The starting design was a 70-residue helical minibinder against a GNAT family acetyltransferase from Leptospira. Every structure and binding outcome described here came from computation, and none was measured.

Target sequence: MGPGKKNDLPQGWRIVQPEDLQTLIQMEKTVFGKSSWSNYSIQSHIESHPAWIKEEVGYVFYMDLNDFSELLRIGILPGKRKKGEAKNILHTLCDLFPKVILEVSNSNYSAISLYSKLGFLESGRRKSYYGPGEDAILMEKVR

Starting binder sequence: MSYKEILEELIEIIVELYEEGKEDKVKKAIKKYKKEYGREDFFADLKKELRKFGSSSVEELEKIIDELEQ

Predicted complex (target, then binder):
């Protein structure tokens, strides 16, 4: 069984529906500000790829690549962070796929710490991918 | 703008141009961005980011990118 199965999701988390688009746009703007995905990119993702939402808490965008998943985006609203929500939903993603990959800036120490605690290991780097001195660290978890 | 954001900007441009039937302008935009912002693995990076984009045009745009790469 692939991603998006709502019976496996932590309490309050559910599969994104088309009517969630405006909520996701606003959450993305709140979480990422100037680094937000465009409205078009969010719409395109939820039309073609799986996504999860917990209202007033957060969301996850990922790709189902059959044999593995790529985590593309995770956002937790301010005031809801450090309460285990990101850990719980990412643990769920990692349980659904034998392999999960992601990319994260080398300067995002809290995200790297979270992924490391979930069992992700560095698998590569892309020098200055996010800007000067801002490498992309490629991480993966194999179950 | 980060390198990743530059690639994402280009992707939105070429998807829009392709859907408008302006394939010559797609090729021109890719060449311009490669010249101005390109680095080692530019075409591979562009294809990787393009595959994450949920447009029906992705497969055809990959073919155009492959054509320009050779």
């Amino acid at each position: 069984m692939g991603p998006g199965k709502k019976n496996d999701l932590p309490q309050g988390w559910r599969i994104v529906q088309p009517e969630d688009l405006q909520t996701l746009i606003q959450m993305e703007k709140t979480v990422f500000g100037k680094s937000s995905w465009s409205n078009y990119s969010i719409q395109s993702h939820i039309e073609s790829h799986p996504a999860w939402i917990k209202e007033e808490v957060g969301y996850v965008f990922y790709m189902d690549l059959n044999d593995f998943s790529e985590l593309l985006r995770i956002g937790i609203l301010p005031g809801k962070r450090k309460k285990g929500e990101a850990k719980n939903i990412l643990h769920t993603l990692c349980d659904l796929f034998p392999k999960v990959i992601l990319e994260v800036s080398n300067s995002n120490y809290s995200a790297i710490s979270l992924y490391s605690k979930l069992g992700f290991l560095e698998s590569g780097r892309r020098k200055s991918y996010y800007g000067p001195g801002e490498d992309a660290i490629l991480m993966e978890k194999v179950r | 703008m980060s390198y990743k954001e530059i690639l994402e900007e280009l992707i939105e441009i070429i998807v829009e141009l392709y859907e408008e039937g302006k394939e010559d302008k797609v090729k021109k935009a890719i060449k311009k961005y490669k010249k101005e912002y390109g680095r080692e693995d530019f075409f591979a990076d562009l294809k990787k980011e393009l595959r994450k984009f949920g447009s029906s045009s992705v497969e055809e745009l990959e073919k155009i990118i492959d054509e320009l790469e050779q």

The binder sat on the target mainly through its first and third helices. At its N-terminal end, S2, Y3, K4 and L7 lay against a target loop carrying Y129 and Y130. Farther along, E12, V15 and F53 met the target's S38, Y40 and S41. Helix 3 faced charged residues on the target's strands, with D45 pairing with target R126, and K48 and K52 with target E103.

The first design was E12H/R39D/K52N. E12 had hydrogen-bonded to target S38 and S41, loop residue R39 to the backbone of target K127 and S128, and K52 had formed salt bridges with target E70 and E103. Against the starting design, the variant likely lost on binding. It could not be placed reliably on the target. Losing two positive charges may have mattered, but no single substitution could be blamed.

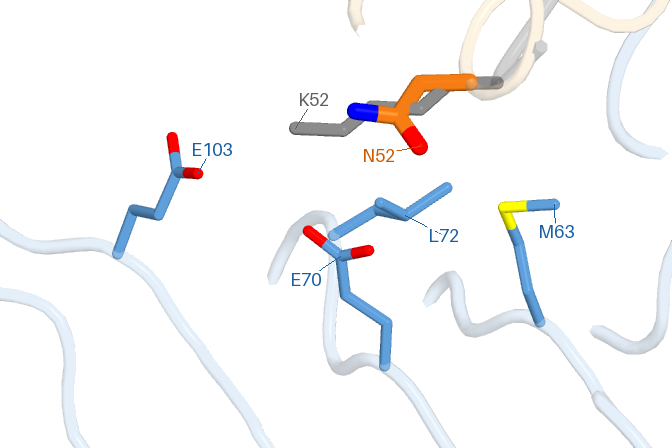
K52N, overlaid on the earlier pose near target M63, E70, L72 and E103, with the old side chain gray, the new one orange and target residues blue. Here and below, any dashes link polar atoms that lie close in one sampled model; only those that persist from model to model count as bonds in the text.

D45Q replaced the helix 3 aspartate that paired with target R126. The predicted outcome was a less stable complex, and its pose was uncertain. Glutamine is both neutral and longer, and either difference could have disturbed the fit.

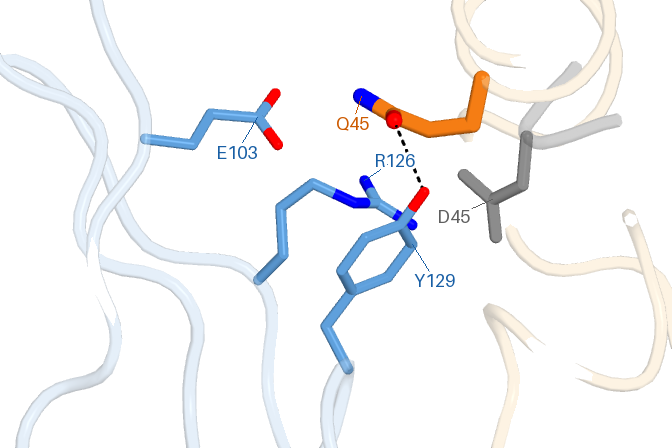
D45Q with target E103, R126 and Y129.

F53L changed the helix 3 ring that rested against target Y40 and S41. The modeled complex suggested about the same binding, so the starting design was kept. Leucine only grazed target Y40 and S44, but its hydrophobic bulk was apparently enough.

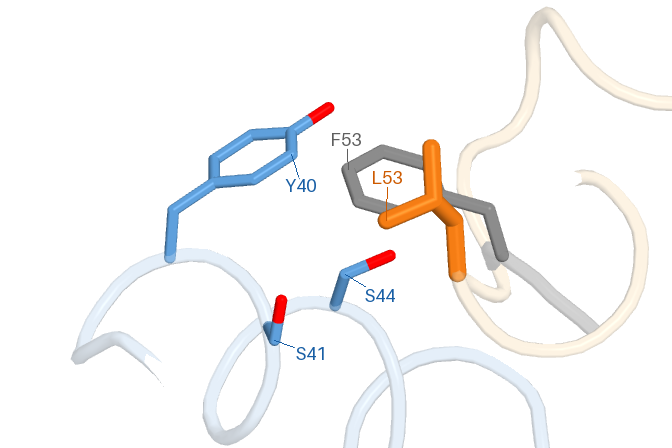
F53L with target Y40, S41 and S44.

K52R altered the helix 3 lysine that lay across target M63 and L72 and paired with E70 and E103. It greatly raised predicted affinity and became the best design so far. Arginine kept the same partners. Its broad guanidinium group offers more hydrogen-bond donors than lysine's amine, and probably bridged the two glutamates better.

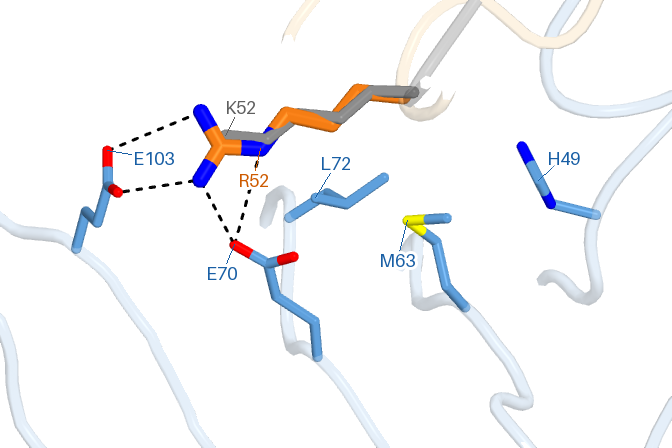
K52R with target H49, M63, E70, L72 and E103.

Next came S2N/K4Y/G54Y. S2 had touched target Y130, K4 had lain against Y129 and Y130 with a backbone hydrogen bond to Y129, and the backbone of loop residue G54 had bonded to target S44. Against the best design so far, the variant likely lost by a wide margin. No dependable pose emerged, perhaps because two new rings crowded close contacts.

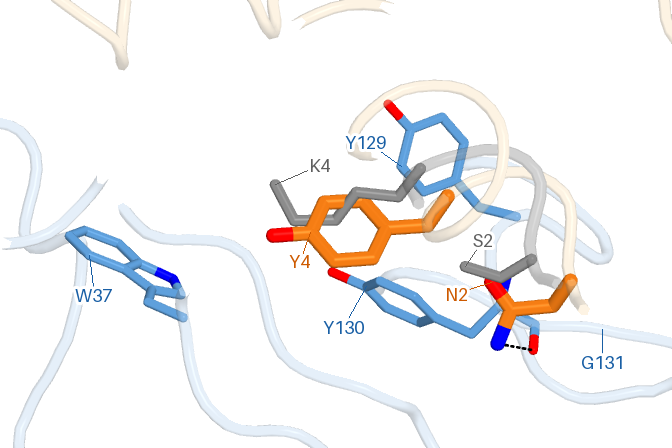
K4Y and S2N with target W37, Y129, Y130 and G131.

In K32E/K48Y/R52K, the original K32 in helix 2 had no lasting target contact, K48 had paired with target E103 near R126, and R52 had bridged target E70 and E103. The computed result was a destabilized complex. Y48 hydrogen-bonded to target E103 and leaned on R126, E32 stayed clear, and K52 kept both salt bridges. Undoing the arginine gain was a plausible cause, though the other substitutions could have contributed.

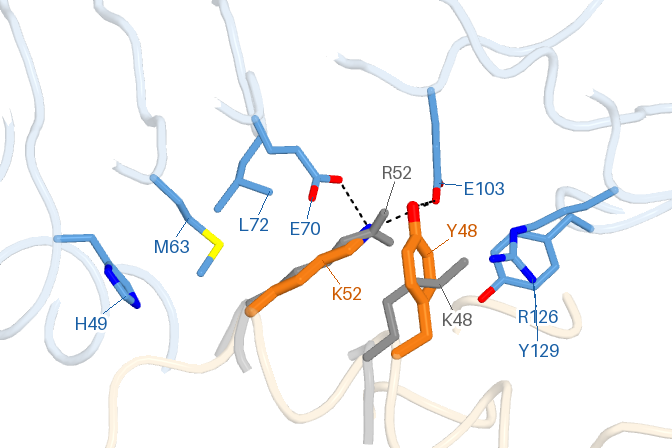
R52K and K48Y with target H49, M63, E70, L72, E103, R126 and Y129.

R52M changed that same arginine alone, with its packing against target M63 and L72 and its two salt bridges. Modeling pointed to much looser binding and gave no trustworthy pose. Methionine is long and hydrophobic but cannot pair with glutamates, so the site appeared to need a positive charge.

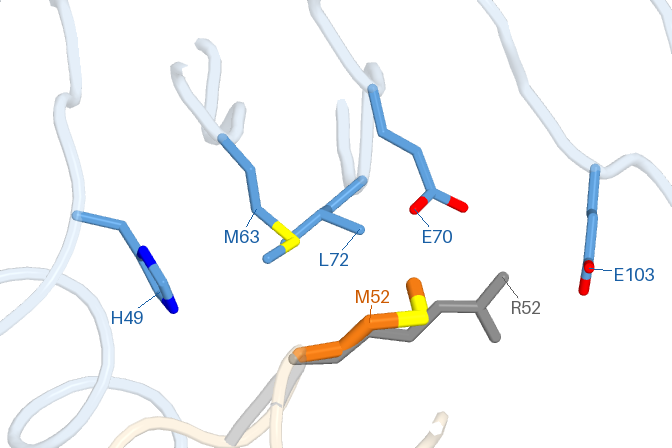
R52M, overlaid on the earlier pose, with target H49, M63, E70, L72 and E103.

R39Q/D45Q/R52Y replaced the binder's hydrogen-bond partner for the target K127 backbone and its salt-bridge partners for target R126, E70 and E103. Predicted affinity fell sharply, and the binder's placement was unresolved. Likely contributors were the missing charge at 52 and D45Q, which had been unfavorable alone.

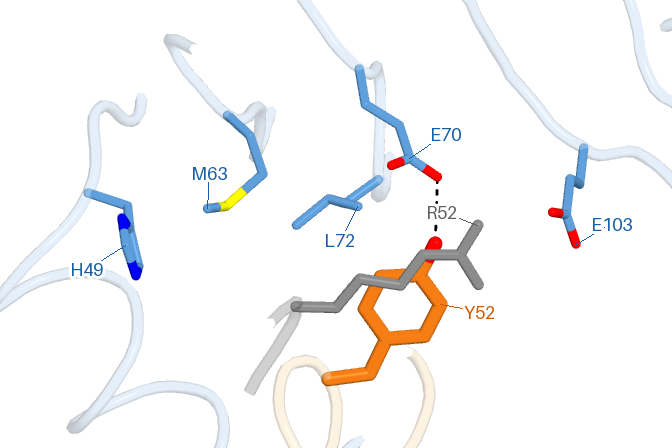
R52Y with target H49, M63, E70, L72 and E103.

G54T added a side chain to the glycine just after helix 3, whose backbone bonded to target S44. It likely lost heavily to the best design so far. Threonine merely brushed target S44 and S48, and binder L7 lost contact with target Y129. Glycine can adopt backbone angles that a branched residue resists, which this turn may have required.

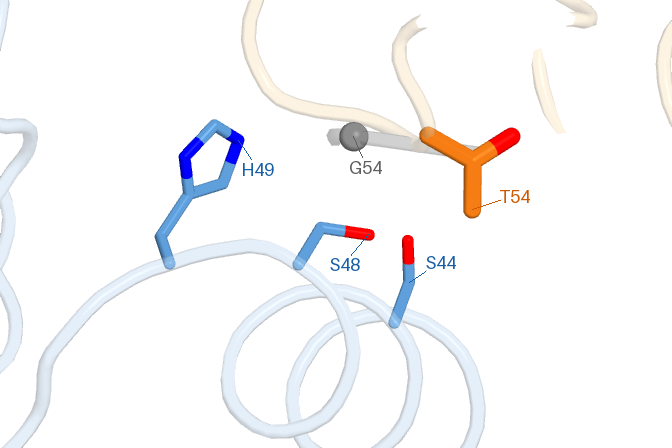
G54T with target S44, S48 and H49.

Q70N shortened the binder's C-terminal residue, which had no regular contact with the target. The predicted stability of the complex was essentially unchanged, and the substitution was not kept. Asparagine also stayed away from the interface, presumably explaining the tie.

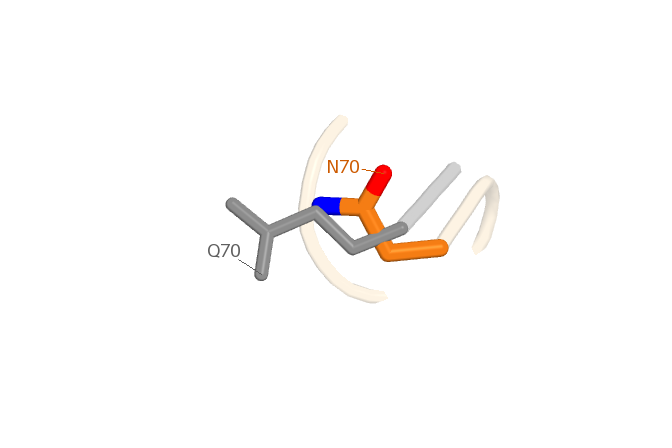
Q70N, with no target residue near enough to draw.

E8M replaced a helix 1 glutamate that had no consistent target partner. The model indicated tighter binding, making this the best design so far. Methionine only just reached target S41. A less polar rim may have helped, but so light a contact did not fully explain the gain.

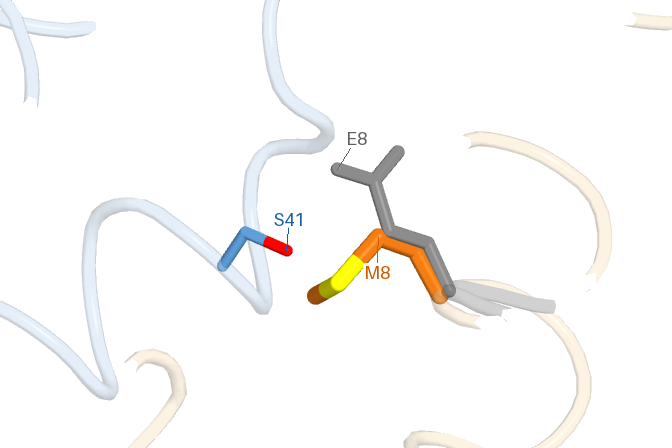
E8M with target S41.

D45E lengthened the acid paired with target R126 by one carbon. It lowered predicted affinity greatly. Glutamate kept the salt bridge and also pressed against target R126 and Y129, so charge alone was not enough. Taken with D45Q, this suggested that the position favored aspartate's shorter reach.

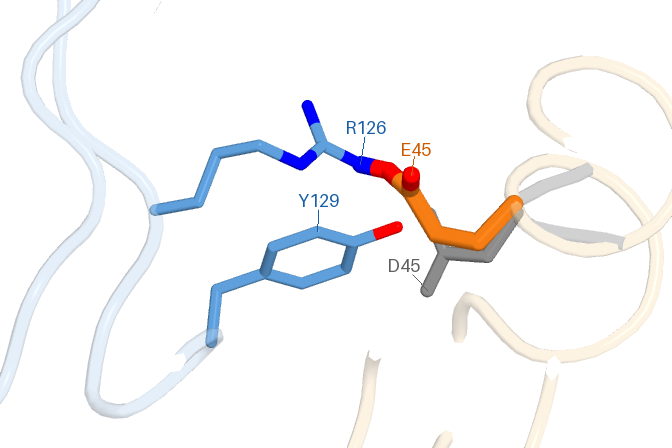
D45E with target R126 and Y129.

R39Q/K48R/S55G followed. R39 had bonded to the target K127 backbone, K48 had paired with target E103, and both had sat near the like-charged target R126. The backbone of loop residue S55 had bonded to target S48. The variant likely won on binding, and all three substitutions were carried forward.

Q39 lightly touched target K127 and S128, G55 kept the backbone bond, and R48 lay against target R126 rather than pairing with E103. Binder D45 traded its salt bridge for packing against target Y129. Less repulsion at 39, arginine stacking at 48 or a more flexible loop might have helped, but their effects could not be separated.

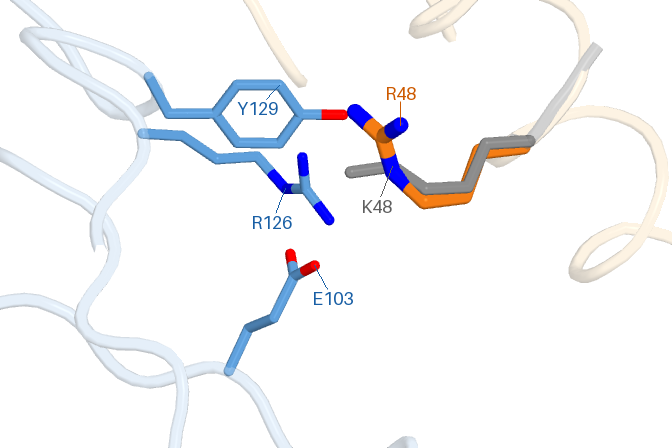
K48R with target E103, R126 and Y129.

R52K was then made alone, at the arginine that contacted target M63, E70, L72 and E103 and bonded through its backbone to H49. The complex was predicted to be destabilized. Lysine retained all those contacts, again implying that arginine's shape and hydrogen bonding mattered beyond its charge.

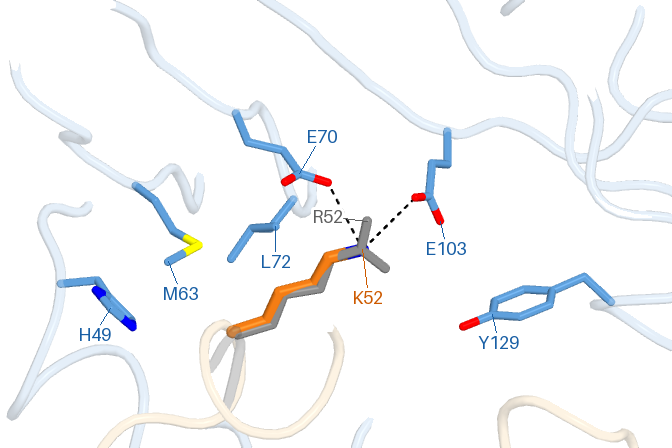
R52K with target H49, M63, E70, L72, E103 and Y129.

F53T removed the ring that by now covered target Y40, S41 and S44. The modeled complex suggested far weaker binding. Threonine kept only the backbone hydrogen bond to target S44, and binder E12 lost its bond to target S41. Since leucine had been tolerated, this patch seemed to need hydrophobic bulk, though not necessarily a ring.

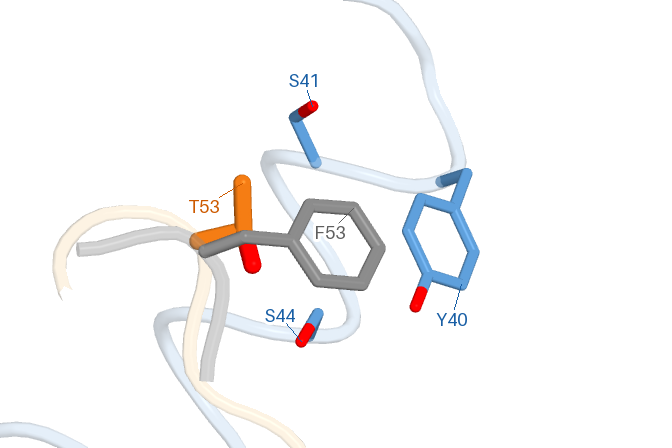
F53T with target Y40, S41 and S44.

L7Y/E19T/R52F changed two helix 1 residues, L7 against target Y129 and E19 at the edge of target Y40, along with the arginine bridging target E70 and E103. Expected affinity dropped steeply, with no well-defined pose. This resembled the other uncharged replacements at 52, although the helix 1 substitutions may have added to the loss.

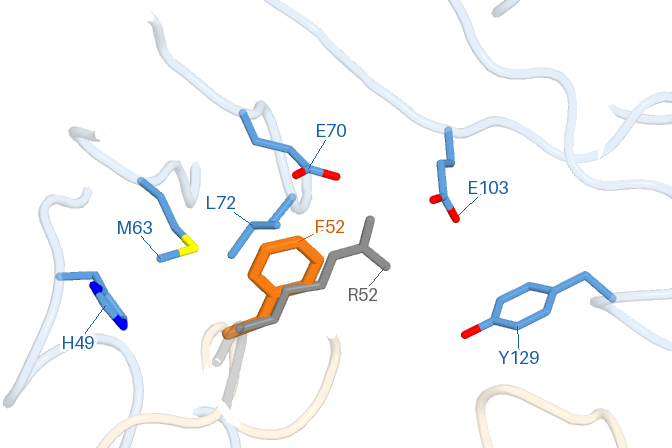
R52F with target H49, M63, E70, L72, E103 and Y129.

E49I replaced a helix 3 glutamate that hydrogen-bonded to target Y129 while sitting close to the like-charged target E103. Against the best design so far, it likely lost by a large margin. Isoleucine scarcely reached Y129, and binder L7 and D45 also lost their packing against it. New contacts, including one between binder M8 and target W37, did not compensate. The hydrogen bond probably outweighed the repulsion.

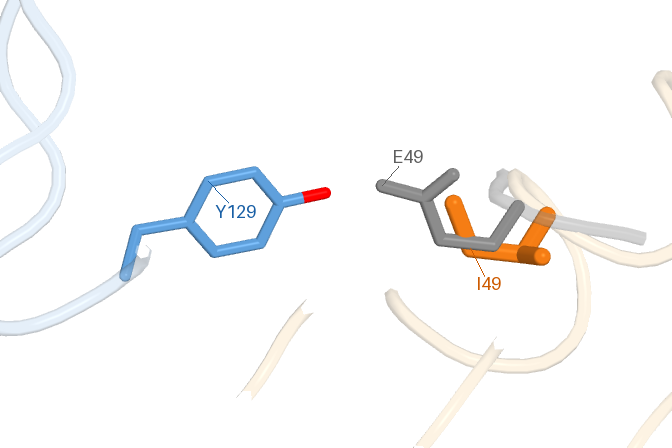
E49I with target Y129.

D45K/E49W/F53R altered two binder residues that held target Y129 and the ring that covered target Y40, S41 and S44. The predicted outcome was a strongly destabilized complex with no credible pose. Each position had already proved sensitive alone, so all three substitutions may have contributed.

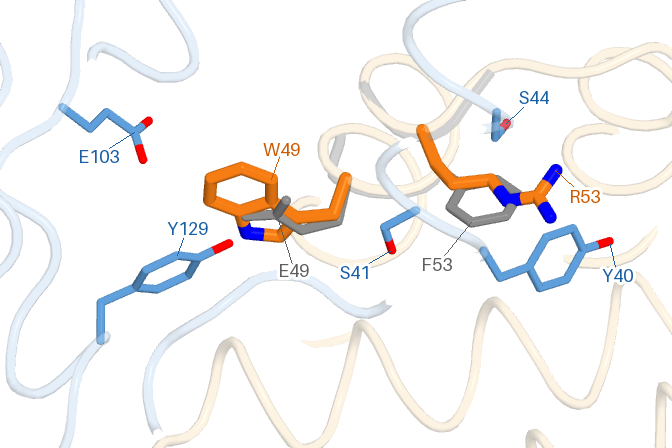
F53R and E49W, overlaid on the earlier pose, with target Y40, S41, S44, E103 and Y129.

The best design overall carried E8M/R39Q/K48R/K52R/S55G. Its interface was modeled with confidence, and its predicted binding was far better than that of the start.

Final binder sequence: MSYKEILMELIEIIVELYEEGKEDKVKKAIKKYKKEYGQEDFFADLKRELRRFGGSSVEELEKIIDELEQ

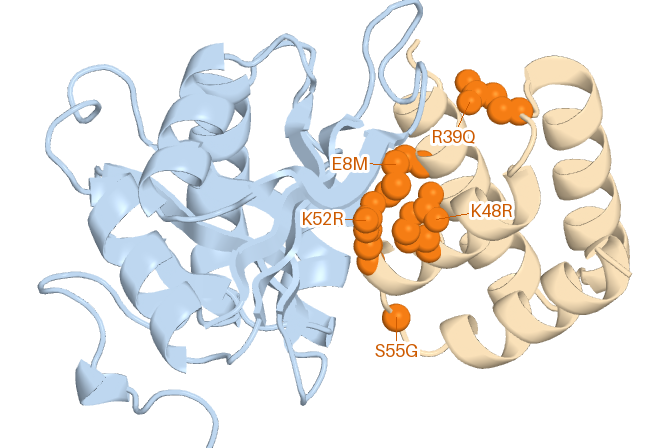
The final complex, with the target pale blue, the binder pale orange and the side chains that differ from the start as orange spheres.

The predictions favored, above all, arginine at binder position 52, lying across target M63 and L72 and pairing with E70 and E103. They also favored a large hydrophobic residue at 53 against the target's Y40 helix, glycine at 54, a short aspartate at 45, and glutamate at 49 to hydrogen-bond with target Y129. Binder residues 2, 3, 4 and 7 held the target's Y129 loop and E12 bonded to target S38 and S41, though none was tested alone. Methionine at 8 helped, while Q39, R48 and G55 were supported only as a set. The substitutions to avoid, by these predictions, were lysine or an uncharged residue at 52, a longer side chain at 45, a hydrophobic one at 49, a small polar one at 53 and a branched one at 54.